The binder covers a patch of strands and loops on the sulfur carrier subunit of molybdopterin synthase from Candidatus Aeolococcus gillhamiae. Exposed hydrophobic side chains fill the middle of this patch, and charged ones line its rim.

Target sequence: MTGSAPPLEIRVLLFGMLRERLHAARLCIHEPVATVSELWDVVTTGRPDVATTRGSVRCACNLEYCQWDAPLTNGDEVAFMPPVCGG

The starting design is a helical minibinder of 94 residues: NPPPIFEPSEDNKRIAEILFNALQNGEFDRLRRIIKQLLKIAEELSPELYNRLAYQYFKISALSEYDPEQIREVAEKILPELQKIIDELERLLQ

Predicted starting complex, target first:
Amino acid sequence: MTGSAPPLEIRVLLFGMLRERLHAARLCIHEPVATVSELWDVVTTGRPDVATTRGSVRCACNLEYCQWDAPLTNGDEVAFMPPVCGG
Amino acid sequence: NPPPIFEPSEDNKRIAEILFNALQNGEFDRLRRIIKQLLKIAEELSPELYNRLAYQYFKISALSEYDPEQIREVAEKILPELQKIIDELERLLQ
């Protein structure tokens, strides 16, 4: 059996309603994910009510906003940011 | 004049004034640089403060994409939270 890519260790920061609904401000993910989009799928596993909010969420890797197809490297820190409310 | 220098020494009481002035003047690049230095310190001292400070960092990083009315409203929420975080960091550094 051929080996696949090894799991990455990714720190995830969650804010606003994501923090509230997922009951975590920080997560440590150890999974074979290649992109920020795949990481989001892992983080929102079993929570379709949260997963469907992706279109309003911004993502950042290592303190820089990035695209959903941005590649991940072991040790990356990814932030998921819901929209900032006016109030 | 040189950019603000954050020292991890006991001379941190001016940080809140520097952040307040930078935010009021729309100096978002300067503000982001200062907050990144604070994040390095918070990372060693308190994961909670790191997370809270990172949240403010990302709000500030998004402000250049907002209209001026939204910037003012968000800035008014950012300043008190930054003051609380800095007070807490100074307490931990004593």

Every structure here is computed, and every effect on binding is a model's judgment of the interface, not a measurement.

At the outset, the binder's third helix makes most of the contacts. Its F58 sits among the target's F15, A60, L63, A79 and M81, with a backbone hydrogen bond to target Y65. Around the rim, binder P47, Y50 and E65 meet target R26, E77 and R58, respectively. Each round mutates the incumbent, the best design so far.

The first round tries K36V/F58W, and predicted binding drops. Binder K36, on the second helix, had rested against target L63, while F58 occupied the hydrophobic center. The model cannot place the variant reliably, so there are no new contacts to read, and either mutation could be responsible.

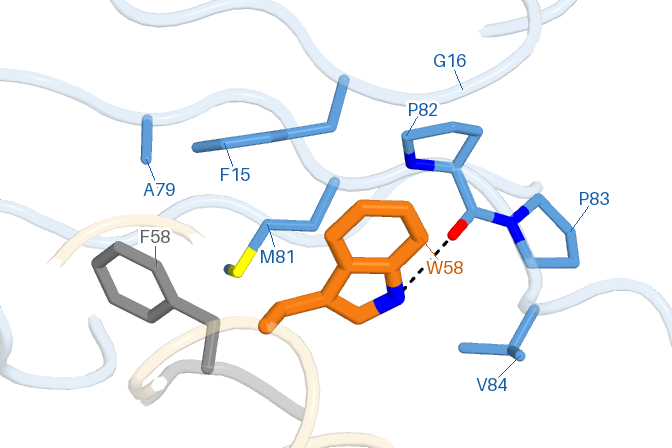
F58W beside target F15, A79 and M81, with the old side chain in gray, the new one in orange and target residues in blue. In every panel, a dashed line is a polar contact in that particular model; some don't hold up in repeat predictions, and the text doesn't count them.

The thing to know about F58W alone is that it weakens the predicted interaction. The binding position is again uncertain, so tryptophan is enough to do harm. Its double ring is probably too bulky for the space phenylalanine occupies.

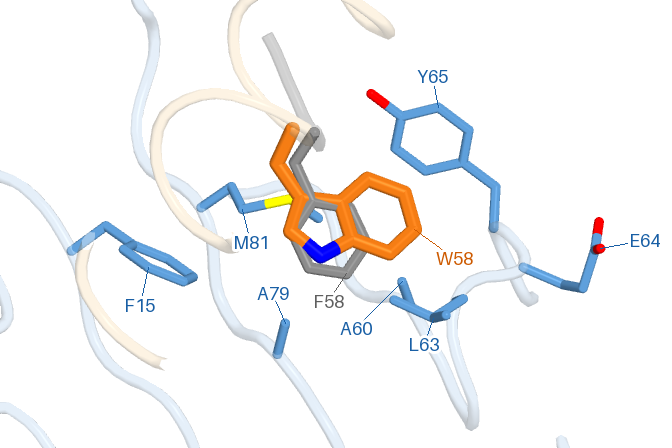
F58W among target F15, A60, L63, A79 and M81.

The E44K/Y50K/E73K/E90K variant is predicted to bind less avidly than the incumbent, and it has no dependable docked position. Of these binder residues, only Y50 had a steady contact, lying against target E77 and hydrogen bonding to it. Losing that ring may matter, but so may adding four positive charges opposite a rim rich in arginine.

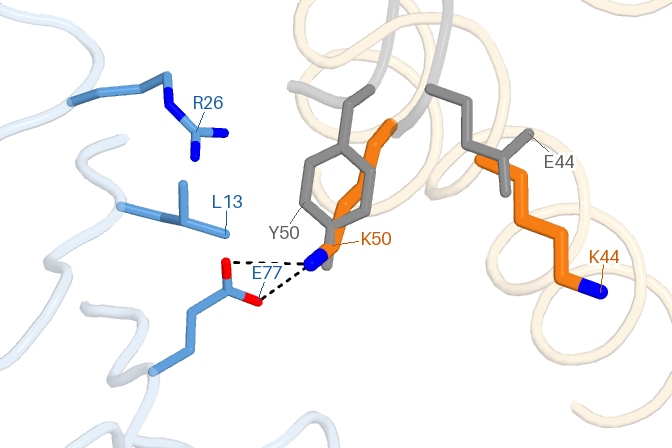
Y50K and E44K with target L13, R26 and E77.

Y55E renders the binder far more potent in the model. The third-helix glutamate lies against target F15, as tyrosine did. Elsewhere, binder N51 gains hydrogen bonds to target R26 and the backbone of A25, and binder S61 settles against target Y65. A slimmer side chain may let the helix seat better, and its negative charge should suit nearby target R19. Y55E joins the incumbent.

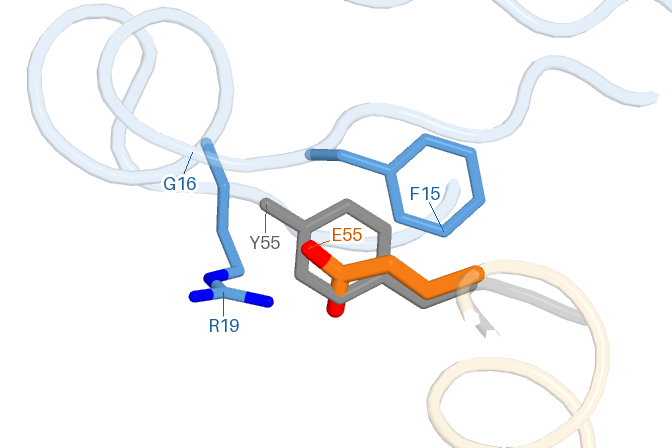
Y55E near target F15, G16 and R19.

According to the prediction, V74L makes the binder no better or worse at holding the target. Neither valine nor leucine at this fourth-helix position touches the target steadily, so the extra carbon has little to offer. Valine stays.

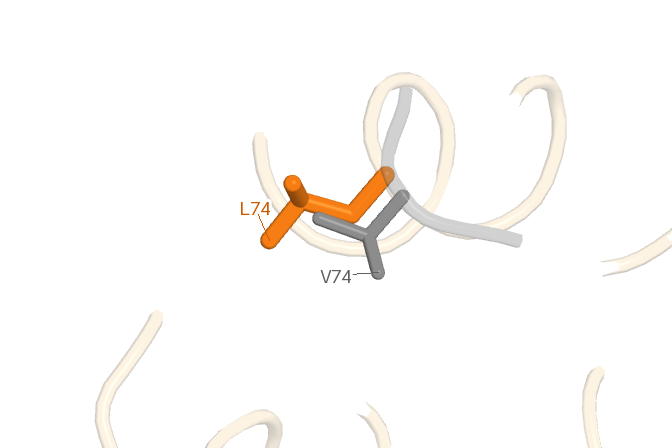
V74L, with no target residue close enough to draw.

Next comes F6I/E48D/F58L/A62L, and modelled binding rises. Binder positions 6 and 48 have no steady target contact before or after. Leucine at 58 keeps the backbone hydrogen bond and the hydrophobic neighbors, apart from target A79. At 62, alanine only grazed target R58 and Y65, whereas leucine lies against the Y65 ring.

That added packing is a plausible source of the gain, though the mutations are not separated. The improvement comes despite binder K36 and L39 leaving target L63, and K36 losing a salt bridge to target E64. All four mutations are carried forward.

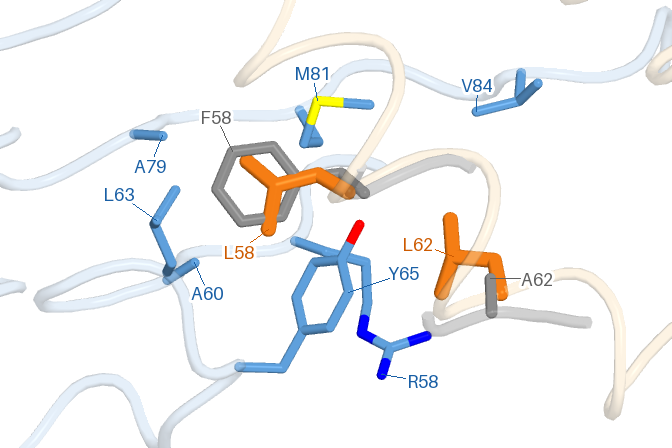
F58L and A62L with target R58, A60, L63, Y65 and M81.

As for N51I/V74I, it leaves the predicted interaction about where it was. Binder I51 gives up asparagine's hydrogen bond to target R26 but packs against L13, A25 and R26, perhaps an even trade of polar for nonpolar contact. Binder V74 now reaches target V84 in the incumbent, and isoleucine does the same. Neither mutation is kept.

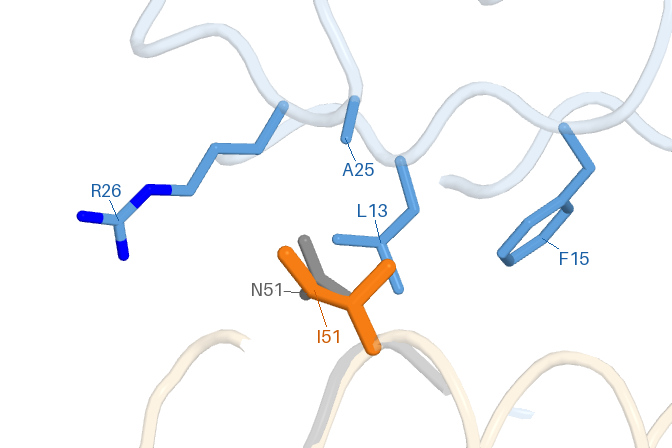
N51I beside target L13, A25 and R26.

The L58R/E65N variant is expected to bind far less avidly than the incumbent. Binder L58 had filled the hydrophobic center, and binder E65 had formed a salt bridge with target R58. No reliable complex emerges. Burying a charge among nonpolar side chains is usually costly, and asparagine cannot replace the ion pair, so both changes are suspects.

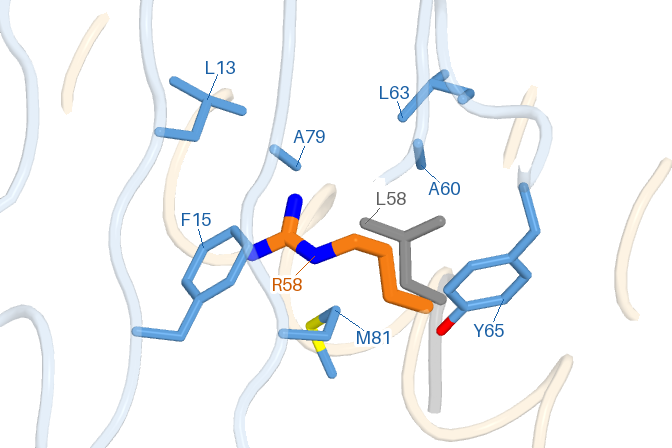
L58R laid onto the earlier design's pose, among target F15, A60, L63 and M81.

E43Y/L58V/Q70V/E73V renders the binder much less potent in the prediction, with no settled position on the target. Binder E43 had paired with target R11, Q70 had rested on target C85, and E73 had just brushed it. Valine at 58 is still hydrophobic, but it is shorter than leucine and less comfortable in a helix. It may underfill the center, although the other mutations could contribute.

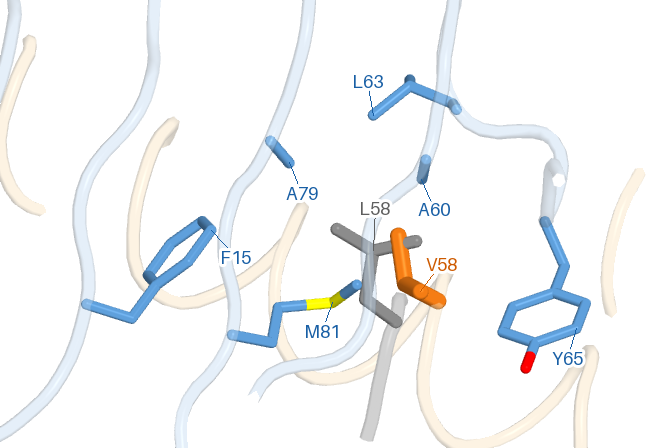
L58V with target F15, A60, L63 and M81.

By the model's account, E43A/P47L/Y57W/L62N makes the binder far worse at holding the target. Four contacts are disturbed together: binder E43 with target R11, P47 with R26, Y57 with L63, and L62 with Y65. Asparagine seems a poor substitute for leucine against an aromatic ring, but without a trustworthy structure the loss cannot be assigned.

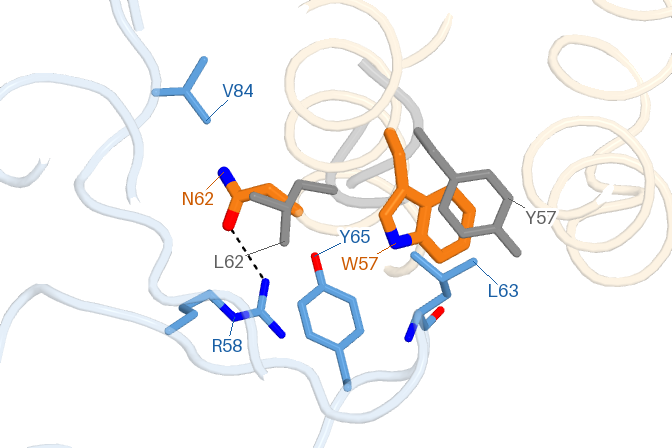
L62N and Y57W near target R58, L63, Y65 and V84.

With E43H/P47W/Y50E/Y66I, computed binding drops sharply. Binder H43 loses the salt bridge to target R11, and loop residue I66 loses tyrosine's contact with target C85. Binder W47 still leans on target R26, but without the backbone hydrogen bond. Binder E50 abandons target E77, as like charges would be expected to do, and pairs with R26. One new salt bridge apparently cannot make up for the scattered losses.

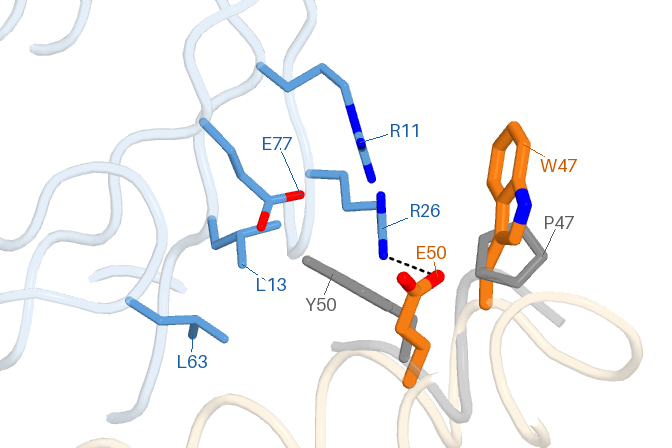
Y50E and P47W with target R11, R26 and E77.

The effect of N51E/Q70Y is to weaken the predicted interaction. Binder E51 turns the hydrogen bond with target R26 into a salt bridge, and binder D48 gains one too. However, binder Y70 only grazes target V84, where glutamine had packed on C85. Binder E43 also loses target R11, and L58 loses target A60. Favorable charges at one edge may come at the price of a poorer overall fit.

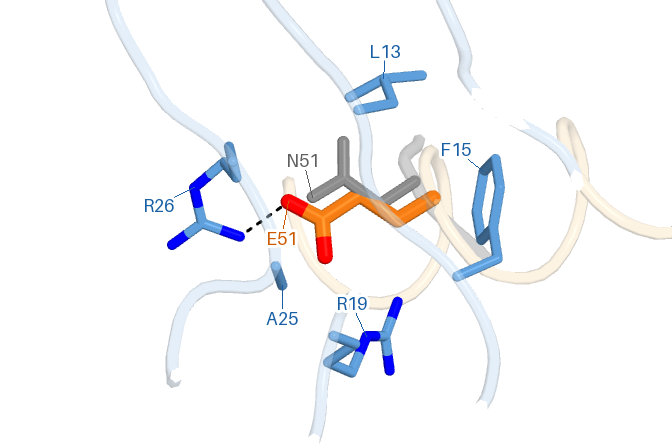
N51E near target R19, A25 and R26.

The L62G variant is predicted to bind less avidly than the incumbent. Leucine had covered target Y65, while glycine hardly reaches Y65 or R58, and the salt bridge from binder E65 to target R58 disappears. This single mutation shows that position 62 matters, probably through packing and perhaps also because glycine loosens a helix.

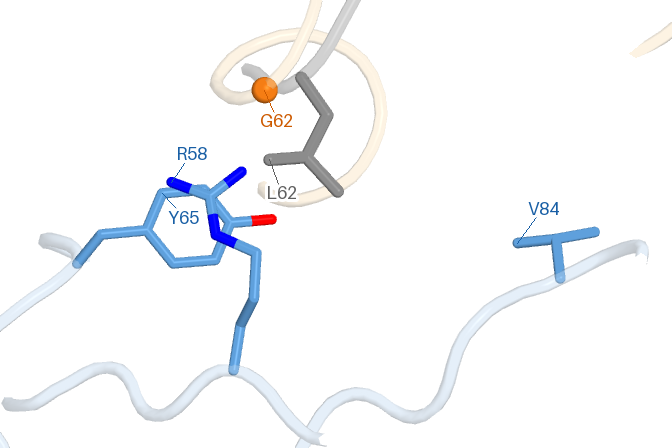
L62G with target R58, Y65 and V84.

L31A/N51S renders the binder more potent, according to the model. Binder position 31, on the second helix, has no steady target contact in either form. Serine at 51 keeps the hydrogen bond to target R26 but sheds asparagine's packing against it. The contacts do not explain the gain, which could come from either change. Both pass into the incumbent.

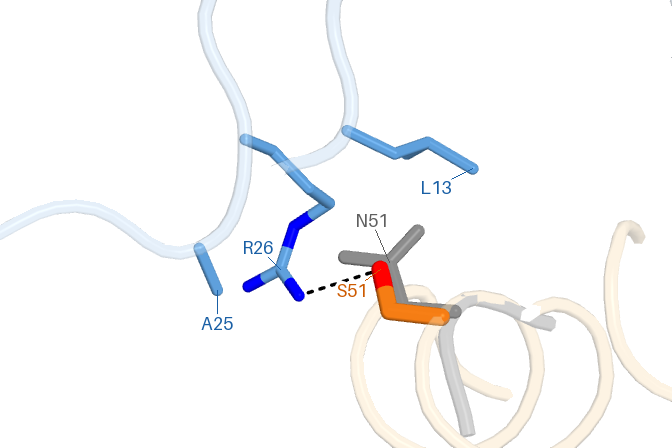
N51S beside target L13, A25 and R26.

The prediction for D48Q/E55R/K59M/L62I is a binder that holds the target less well. In the incumbent, binder E55 forms a salt bridge with target R19. Arginine keeps the contact with target F15 but loses that bridge and brings like charges together, a plausible cause of the decline. Binder M59 touches target V84 as lysine did, while I62 keeps target Y65 but loses V84. Binder Q48 loses a faint contact with target R26, and P47 loses its backbone hydrogen bond there.

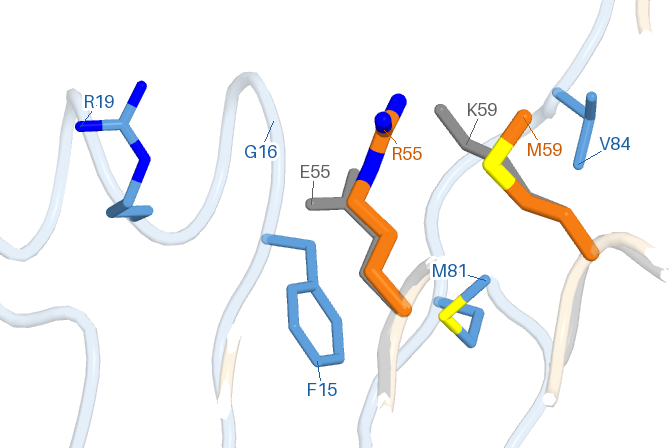
E55R and K59M with target F15, R19 and V84.

Another round tries E43D/D48K/S51R/L58M, and predicted binding falls steeply, leaving the complex uncertain. Binder E43 had only brushed target R11. Binder D48 lay at the edge of target R26 and S51 hydrogen bonded to it, so positive charges at both positions could repel that arginine. Methionine keeps the central position hydrophobic, but cannot be judged separately in this company.

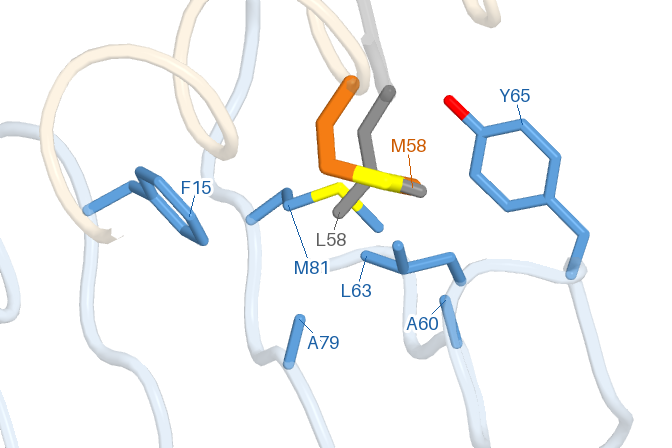
L58M among target F15, A60, L63, Y65 and M81.

What stands out about L58S/V74A is that it greatly weakens the modelled interaction. Binder L58 had touched target F15, A60, L63, Y65 and M81, and binder V74 had rested on target C85. The variant cannot be docked with confidence. Small, polar serine would probably leave the hydrophobic center unfilled, and alanine may give up packing as well.

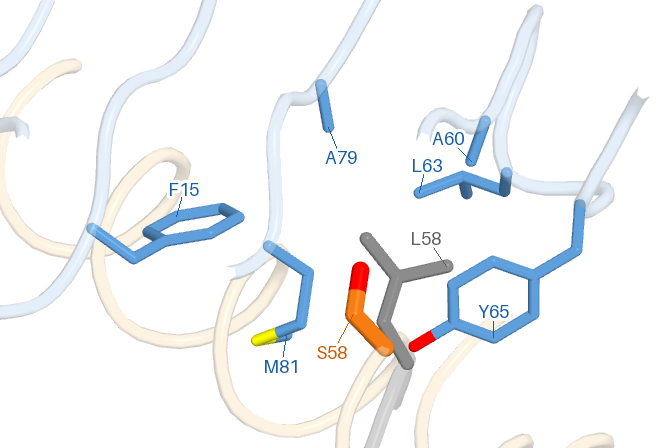
L58S laid onto the earlier design's pose, with target F15, A60, L63 and M81.

The best design overall carries F6I/L31A/E48D/N51S/Y55E/F58L/A62L. It is predicted to bind far better than the start, and the model is confident of its interface.

Final sequence: NPPPIIEPSEDNKRIAEILFNALQNGEFDRARRIIKQLLKIAEELSPDLYSRLAEQYLKISLLSEYDPEQIREVAEKILPELQKIIDELERLLQ

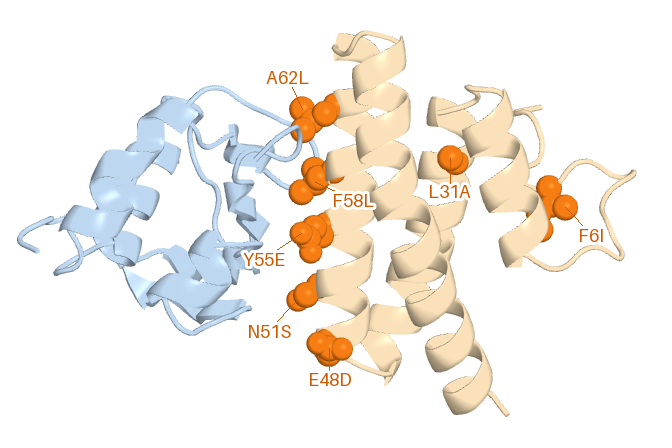
The final complex, with the target in pale blue, the binder in pale orange and side chains that differ from the start as orange spheres.

The predictions favor a helix that places a medium-sized hydrophobic side chain, here binder L58, among target F15, A60, L63, Y65 and M81. Phenylalanine is tolerated and tryptophan is disfavored. Arginine, valine, methionine and serine all appear in much poorer variants, though never alone. One turn along, position 62 does well with leucine against target Y65 and V84, and worse with glycine.

At the rim, the model favors acidic or small polar partners for the target's arginines: binder E55 for R19, E65 for R58, and S51 for R26. Y55E is the clearest single gain, while position 51 also seems to accept isoleucine. The interface is rounded out by binder P47 on target R26, Y50 on E77 and Y57 on L63, with binder K59, Y66, Q70, E73 and V74 along the target's tail from V84 to G86.

The predictions argue against crowding, emptying or charging the hydrophobic center, and against facing the target's arginines with positive side chains. They also suggest that an added salt bridge is not worth having if packing is lost elsewhere.